# Mutations in an antibody Fv against a four-helix bundle protein

The target is a four-helix bundle protein from an Acidobacteriota bacterium.

Target sequence: MAILTDLVVWQLADELRNEVFRLVGAERVHGDFRFRDQIRSAVSGVAANIAEGYGRRSHAEFARFLDFAMGSLRETENWLLDGAARGYWTSKQTSSAKLLCKRLTVALNNLRKYLRSTQTP

Starting Fv, numbered sequentially along each chain: VH: EVQLVESGGGLVQPGGSLRLSCAASGFTSSDYIDHWVRQAPGKGLEWVAYIFTDIDDTSYADSVKGRFTISADTSKNTAYLQMNSLRAEDTAVYYCAREDLGYYYNYLGALQYWGQGTLVTVSS VL: DIQMTQSPSSLSASVGDRVTITCRASQSIYNFLAWYQQKPGKAPKLLIYSASSLQSGVPSRFSGSRSGTDFTLTISSLQPEDFATYYCQQGFYTTTTTFGQGTKVEIK

The predicted pose of the binder on its target:
């Protein structure tokens, strides 16, 4: 029986959230409250949208919330680039988060495709 | 149809260098992460390094960090492992393996494709 | 780092037996665990990914399960071709990965 926390997309989103929270704990990010608030909100939105979609009974509704999760993921990626451009992190320091974003993109796309192909029941 | 082929193994003295190649063929549509995994004679599997060229991400096991460099030429579908300052404990069969990130969300770091390995022997 | 404790290190069983191999992670790795089979002189072969998903072309007698940080590979009815060494692998931390020590399965 699958529960929310057994979903691959949720597990990847949770791991990404932890990694982003670690990154914004860095000394150089200290004092940039708007940047920290923005990236933390974006990355938390990924898991939140997955959870909301999972609570819907329709495959079509679940797939729609995965689109929203993808949007929050793209926003997170943009903030990671912006933080690097601000000098908060080196490219190497963000590697784990970037790889998690890639894995999650693939997982979200695959689940959306599955849900849309199986909407008939 | 999909295939990974390692080359470049051989006998080398301690302190020497070798460059391994992993040529990929038959892969058509997915993002990949290329890995090197080694196995010393009679021993278990040891992960060595990966490269994900899409984001220029590399990582190394502590046992090889600073001595080995992984790289790739995506136009040739080939990954490389440059091994410098070789030691006797680096003696192993070196496998390349490919992690498929495409199509299914469910692989989660698993290495779907493996080459047959190339032997590196570091001996005086 | 995440330690993977695989047990047993070896076992002997008869054709038709149910065989169980376990791996324990030193911390939560969710479902980021894979199982491999390796025969002498051959490259490892992926059997199970995502803790319980069967790789294409792998016989259905192989299965994987998870309970917390404990992972199990089960061969429901051992066949002669299942003589091999089996490894678990965690892929939770994308910057590193770890294999278990291996379990050698010998056919009586």
């Amino acid at each position: 029986m699958a529960i929310l926390t057994d979903l691959v997309v949720w597990q990847l989103a949770d791991e990404l959230r932890n990694e982003v929270f670690r990154l914004v704990g860095a000394e150089r990010v200290h004092g940039d409250f708007r940047f920290r608030d923005q990236i933390r909100s974006a990355v938390s939105g990924v898991a939140a949208n997955i959870a909301e979609g999972y609570g819907r009974r329709s495959h079509a509704e679940f797939a729609r919330f995965l689109d929203f999760a993808m949007g929050s993921l793209r926003e997170t990626e943009n903030w990671l680039l912006d933080g690097a451009a601000r000098g908060y992190w080196t490219s190497k320091q963000t590697s784990s988060a970037k790889l998690l974003c890639k894995r999650l993109t693939v997982a979200l796309n695959n689940l959306r495709k599955y849900l849309r192909s199986t909407q008939t029941p | 149809e999909v295939q990974l082929v390692e080359s470049g193994g051989g006998l080398v003295q301690p302190g020497g260098s070798l460059r391994l190649s992993c040529a990929a063929s038959g892969f058509t549509s997915s993002d990949y992460i290329d890995h090197w995994v080694r196995q010393a004679p009679g021993k278990g599997l040891e992960w060595v390094a990966y490269i994900f060229t899409d984001i220029d991400d590399t990582s190394y096991a502590d046992s090889v960090k600073g001595r080995f460099t992984i790289s790739a030429d995506t136009s040739k579908n080939t990954a490389y492992l440059q091994m410098n300052s070789l030691r006797a404990e680096d003696t192993a069969v070196y496998y390349c393996a490919r992690e498929d990130l495409g199509y299914y969300y469910n692989y989660l770091g698993a290495l779907q494709y493996w080459g047959q390995g190339t032997l590196v022997t570091v001996s005086s | 780092d995440i330690q993977m404790t695989q047990s047993p290190s070896s076992l002997s069983a008869s054709v038709g037996d149910r065989v169980t191999i376990t791996c324990r992670a030193s911390q939560s790795i969710y479902n980021f665990l894979a199982w491999y089979q390796q025969k002498p002189g051959k490259a490892p072969k992926l059997l199970i990914y995502s803790a319980s998903s069967l790789q294409s072309g792998v016989p259905s007698r192989f299965s994987g399960s998870r309970s917390g940080t404990d992972f199990t590979l089960t061969i429901s009815s051992l066949q002669p071709e299942d003589f091999a060494t089996y490894y678990c692998q965690q892929g939770f931390y994308t910057t590193t990965t770890t294999f278990g020590q291996g379990t050698k399965v010998e056919i009586k």

All structures and binding outcomes here are computer predictions, not measurements.

## The heavy-chain CDR3 and light-chain CDR1

Round 1 mutates heavy-chain glycine 109 to tyrosine and light-chain asparagine 31 to glutamate. The glycine only grazes target Arg103, and the asparagine target Asp6 and Gln11. With these mutations, predicted binding comes out stronger than for the starting design, and the pair becomes the baseline. Tyr109 rests against Arg103, while Glu31 meets Gln11 and forms a backbone hydrogen bond with it. The added contact may outweigh placing Glu31 near the like-charged Asp6, though neither mutation is tested alone.

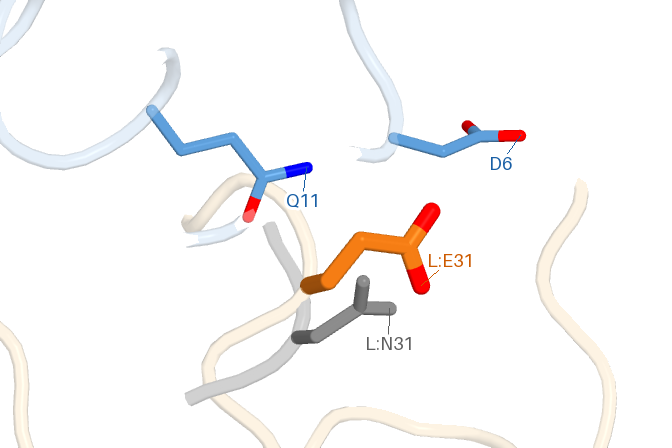
Light-chain asparagine 31 to glutamate near target Asp6 and Gln11, with the old side chain gray, the new one orange and target residues blue. Here and below, any dashes link polar atoms that lie close in one sampled model; the discussion ignores those that don't recur across predictions.

Round 2 changes heavy-chain tyrosine 103 to tryptophan and light-chain phenylalanine 32 to histidine. The tyrosine skims target Asn110, and the phenylalanine lies against target Gln11 and Leu12. In this variant, the modelled bond with the target is weaker than in the baseline, which stands. Trp103 reaches target Lys113 and His32 hydrogen-bonds to target Glu15, but the phenylalanine's contacts and two neighboring hydrogen bonds disappear. Polar histidine may cover Leu12 poorly.

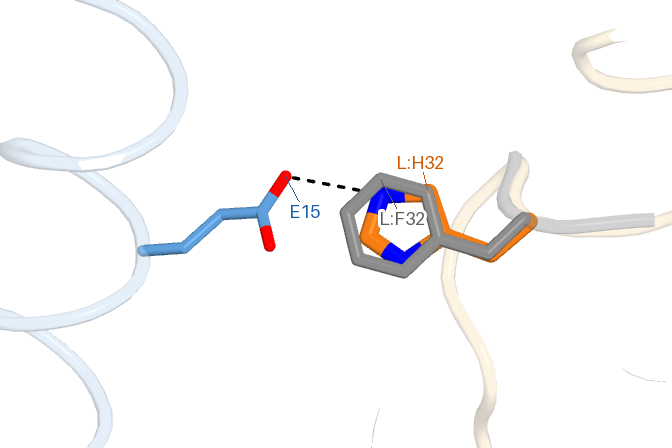
Light-chain phenylalanine 32 to histidine beside target Glu15, with the old binder laid onto the new pose.

Round 3 takes light-chain tyrosine 30 to arginine and light-chain threonine 94 to valine. Tyr30 lies along target Gln11 and Asp14 and hydrogen-bonds to Asp14 and Asn18, while Thr94 brushes target Glu15. From what the model says, the pair likely diminishes binding greatly, and it is dropped. The variant cannot be placed reliably, so losing the tyrosine's ring and hydroxyl is only a possible cause.

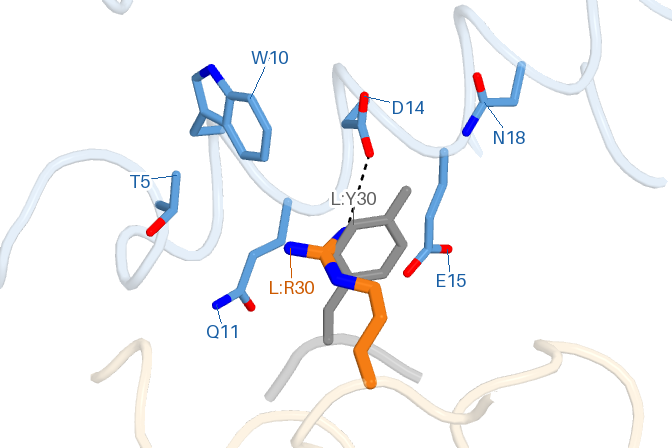
Light-chain tyrosine 30 to arginine, with target residues including Gln11, Asp14 and Asn18.

## Around target Ser95 and Glu15

Round 4 mutates heavy-chain aspartate 57 to histidine and light-chain phenylalanine 92 to serine. The aspartate hydrogen-bonds to target Ser95, and the phenylalanine now scarcely meets target Glu15. Were the binder to take on both, the expected result would be improved binding, so they join the baseline. His57 keeps the hydrogen bond and leans on target Ser95, Ser96 and Leu99, while Ser92 stays marginal. A ring that offers both polar bonding and packing plausibly suits this mixed patch.

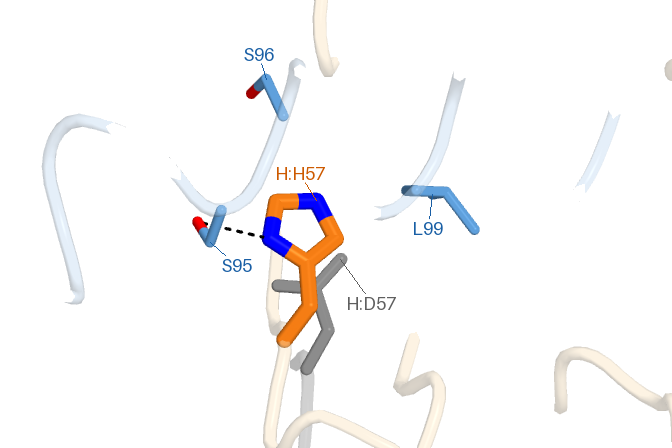
Heavy-chain aspartate 57 to histidine, with target Ser95, Ser96 and Leu99.

Round 5 changes heavy-chain tyrosine 107 to serine and light-chain tyrosine 93 to threonine. Tyr107 has no lasting target contact, whereas Tyr93 touches target Glu15, Glu19 and Leu100, with a backbone hydrogen bond to Glu15. With this pair, computed binding comes out stronger than for the baseline, and both are kept. Thr93 retains the backbone bond, nestles against target Ser96, Leu99 and Leu100, and hydrogen-bonds to target Arg103. The smaller residue may fit more closely, although Ser107, still without steady contact, could help indirectly.

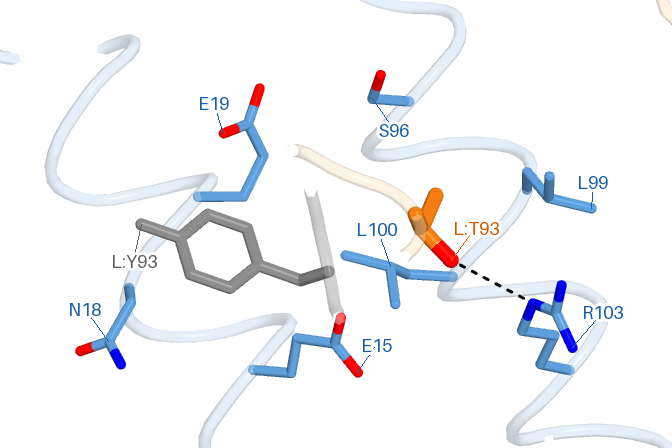
Light-chain tyrosine 93 to threonine, with target residues including Glu15, Leu99, Leu100 and Arg103.

## The heavy-chain CDR2 and CDR3

Round 6 mutates only heavy-chain glycine 102 to asparagine. The glycine makes a backbone hydrogen bond to target Asn110. In this variant, the predicted bond with the target is about as strong as in the baseline, so glycine stays. Asn102 trades the hydrogen bond for contact with target Val106, apparently an even exchange.

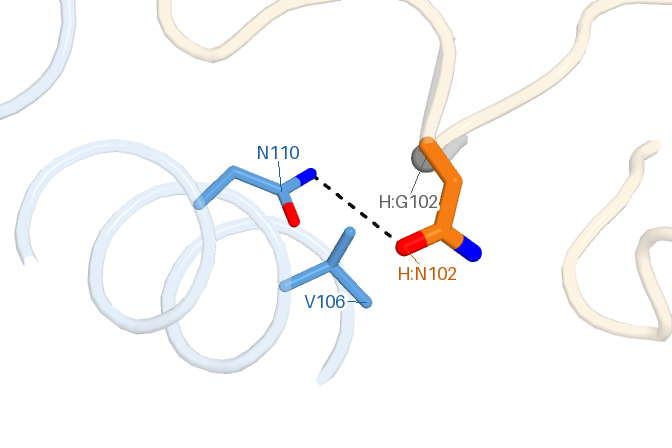
Heavy-chain glycine 102 to asparagine, with target Val106 and Asn110.

Round 7 takes heavy-chain phenylalanine 52 to tryptophan and heavy-chain tyrosine 105 to proline. Phe52 sits against target Leu99 and Lys102, and Tyr105 against target Asn110, Leu111 and Tyr114. The model suggests that the pair sharply diminishes binding, and it is set aside. Trp52 keeps the old contacts and adds target Arg103, but Pro105 holds none, and heavy-chain Asp31 loses its salt bridge to Lys102. Proline probably uncovers the tyrosine's patch and may also bend the loop.

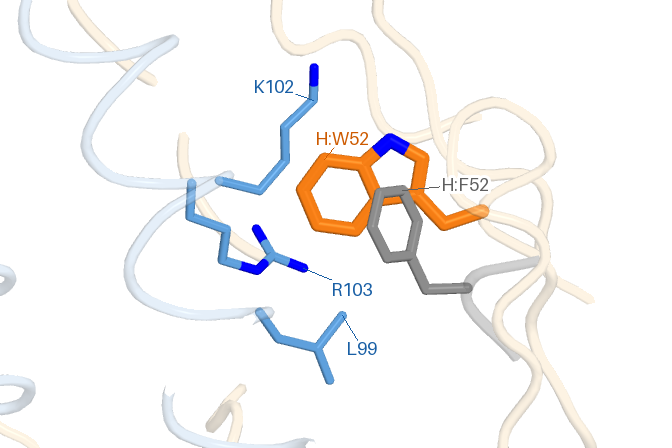
Heavy-chain phenylalanine 52 to tryptophan, with target Leu99, Lys102 and Arg103.

Round 8 changes heavy-chain tyrosine 50 to isoleucine and heavy-chain tyrosine 109 to leucine. Tyr50 touches target Leu99, while Tyr109 now hydrogen-bonds to target Glu15 besides lying against Arg103. Were the binder to adopt these, the predicted result would be a large loss of binding, so the baseline holds. Ile50 no longer holds the target, and Leu109 keeps only Arg103. Both shorter side chains seem to lack tyrosine's reach, and leucine has no hydroxyl for Glu15.

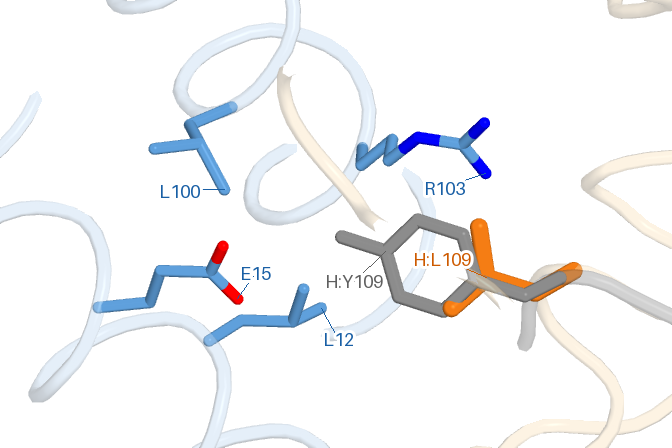
Heavy-chain tyrosine 109 to leucine, with target Leu12, Glu15, Leu100 and Arg103.

Round 9 mutates heavy-chain phenylalanine 52 to leucine and heavy-chain tyrosine 109 to aspartate. The former spans target Leu99 and Lys102, the latter target Glu15 and Arg103. With these mutations, modelled binding comes out far weaker than for the baseline, and neither is kept. Asp109 forms a salt bridge with Arg103 but lets go of Glu15, and Leu52 retains only Lys102. The new charge pair apparently cannot make up for two lost rings.

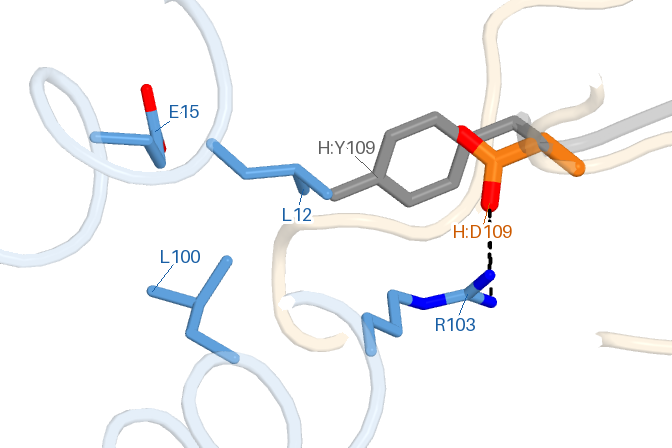
Heavy-chain tyrosine 109 to aspartate, with target Leu12, Glu15, Leu100 and Arg103.

## The light-chain CDR3

Round 10 takes light-chain serine 92 to tryptophan and light-chain threonine 94 to asparagine. Ser92 grazes target Glu15, and Thr94 now rests on target Glu19. In this variant, the computed bond with the target is much weaker than in the baseline, which is retained. Trp92 presses against Glu15, but Asn94 leaves Glu19 and only brushes target Ser96. Light-chain Tyr30 and Phe32 also lose contacts, hinting that the bulky tryptophan displaces its neighbors.

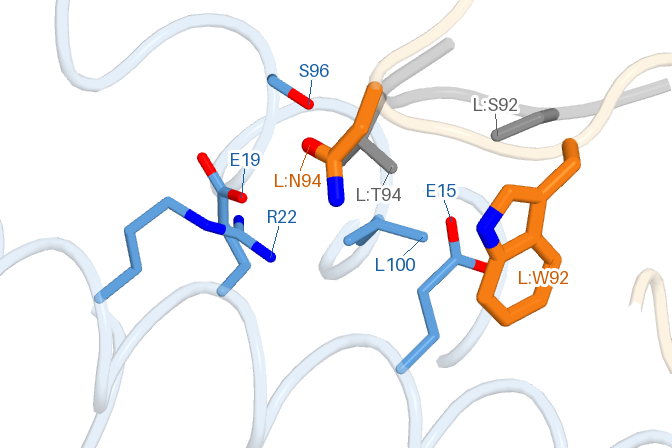
Light-chain serine 92 to tryptophan and threonine 94 to asparagine, with target residues including Glu15, Glu19 and Ser96.

## The heavy-chain CDR3 and its neighbors

Round 11 changes heavy-chain isoleucine 33 to lysine and heavy-chain tyrosine 109 to histidine. Ile33 touches target Leu99, and Tyr109 links target Glu15 and Arg103. According to the model, the pair likely diminishes binding severely, and it is discarded. No dependable complex emerges to show why, though a charged lysine would be a poor partner for the nonpolar Leu99.

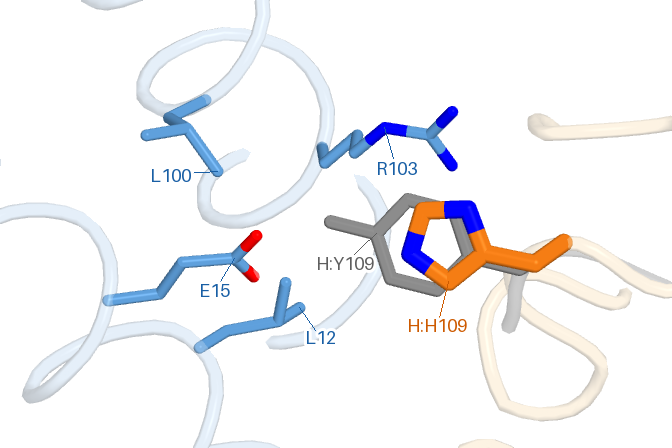
Heavy-chain tyrosine 109 to histidine near target Glu15 and Arg103, with the variant laid onto the earlier design's pose.

Round 12 mutates only heavy-chain leucine 108 to valine. The leucine lies against target Val8 and Leu12. Were the binder to take on valine, the expected result would be an improvement in binding, and it enters the baseline. Val108 touches the same two residues, so the contacts do not explain the gain. A more compact hydrophobic group may simply fit better.

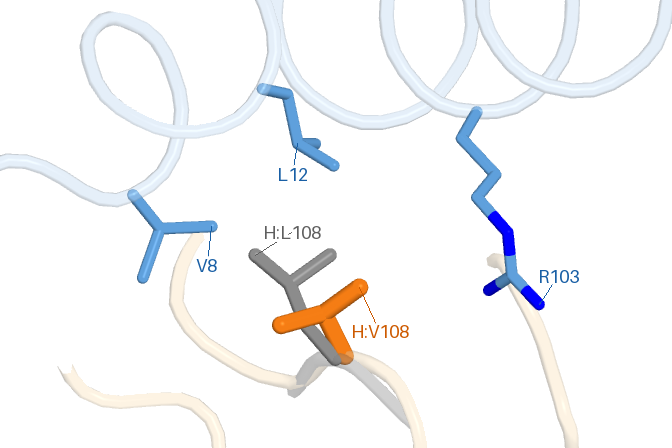
Heavy-chain leucine 108 to valine, with target Val8, Leu12 and Arg103.

Round 13 takes heavy-chain tyrosine 105 to valine and heavy-chain tyrosine 109 to glycine. Tyr105 covers target Asn110, Leu111 and Tyr114, and Tyr109 engages target Glu15 and Arg103. With this pair, predicted binding comes out far weaker than for the baseline, so both tyrosines stay. Val105 falls short of Tyr114, and Gly109 merely skims Arg103. Removing both rings probably leaves too little surface against the target.

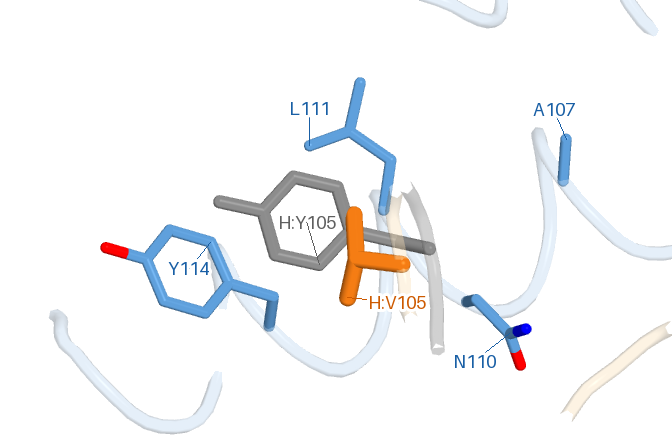
Heavy-chain tyrosine 105 to valine, with target Ala107, Asn110, Leu111 and Tyr114.

Round 14 changes heavy-chain tyrosine 109 to glutamate and light-chain phenylalanine 32 to arginine. Tyr109 contacts target Glu15 and Arg103, and Phe32 target Gln11, Leu12 and Glu15. In this variant, the modelled bond with the target is far weaker than in the baseline, which is unchanged. Glu109 forms a salt bridge with Arg103 and Arg32 one with Glu15, and Arg32 also hydrogen-bonds to Gln11. However, position 32 leaves Leu12, and heavy-chain Val108 loses both target Val8 and Leu12. Hydrophobic packing seems to matter more here than charge pairing.

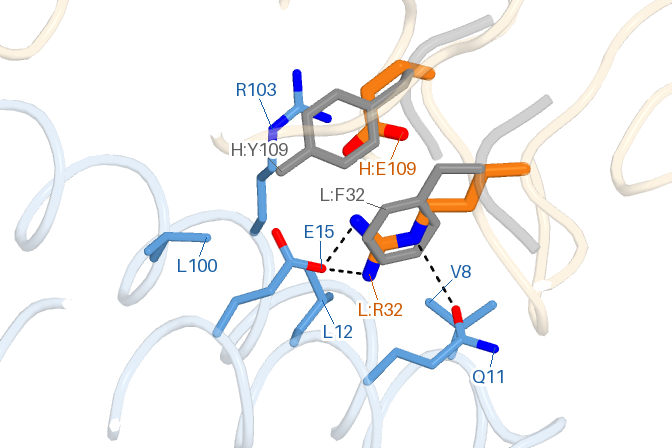
Heavy-chain tyrosine 109 to glutamate and light-chain phenylalanine 32 to arginine, with target residues including Leu12, Glu15 and Arg103.

Round 15 mutates heavy-chain tyrosine 105 to asparagine and heavy-chain tyrosine 109 to leucine. The first lies on target Asn110, Leu111 and Tyr114, and the second bridges target Glu15 and Arg103. The model indicates that the pair likely diminishes binding, and it is not adopted. Asn105 makes no steady contact, Leu109 only grazes Arg103, and light-chain Thr93 loses its hydrogen bond to Arg103. Neither replacement appears to fill a tyrosine's place.

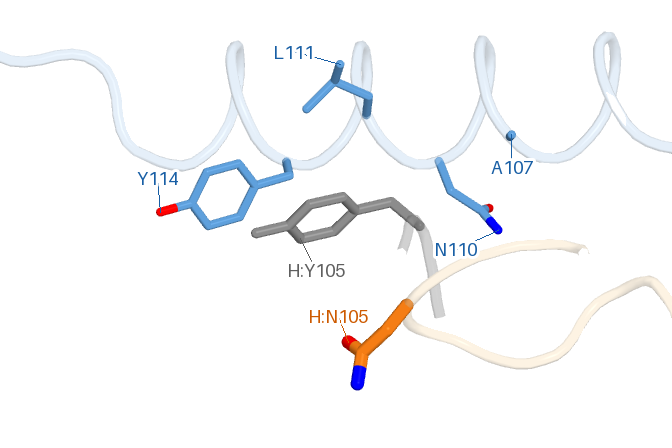
Heavy-chain tyrosine 105 to asparagine, with target Ala107, Asn110, Leu111 and Tyr114.

## The whole interface

The best design comes from round 12 and is predicted to bind far better than the start, with a confidently modelled interface. Its mutations leave heavy-chain His57, Ser107, Val108 and Tyr109, and light-chain Glu31, Ser92 and Thr93.

Final sequence: VH: EVQLVESGGGLVQPGGSLRLSCAASGFTSSDYIDHWVRQAPGKGLEWVAYIFTDIDHTSYADSVKGRFTISADTSKNTAYLQMNSLRAEDTAVYYCAREDLGYYYNSVYALQYWGQGTLVTVSS VL: DIQMTQSPSSLSASVGDRVTITCRASQSIYEFLAWYQQKPGKAPKLLIYSASSLQSGVPSRFSGSRSGTDFTLTISSLQPEDFATYYCQQGSTTTTTTFGQGTKVEIK

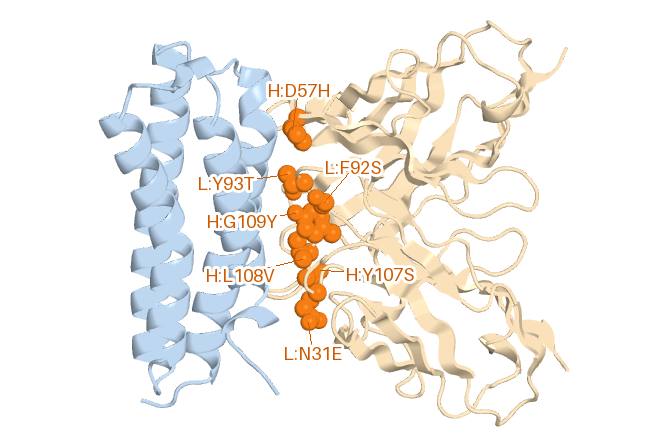
The final complex, with the target pale blue, the binder pale orange and side chains that differ from the start as orange spheres.

The predictions favor aromatic side chains at the main contacts: heavy-chain Tyr109 between target Glu15 and Arg103, heavy-chain Tyr105 over target Leu111 and Tyr114, and light-chain Tyr30 and Phe32 along target Gln11 to Glu15. They favor surrounding target Leu99 with heavy-chain Ile33, Tyr50, Phe52, Ile55 and His57. Compact residues suit heavy-chain 108, against target Val8 and Leu12, and light-chain 92 and 93. Salt bridges from heavy-chain Asp31 and Glu99 to target Lys102 and Arg103 persist from start to finish.

The predictions argue against trading those rings for short or charged side chains, even to gain a salt bridge, and against putting charge beside target Leu99 or tryptophan at light-chain 92. Most of these preferences rest on paired mutations, and only the valine at heavy-chain 108 improves predicted binding in a test of its own.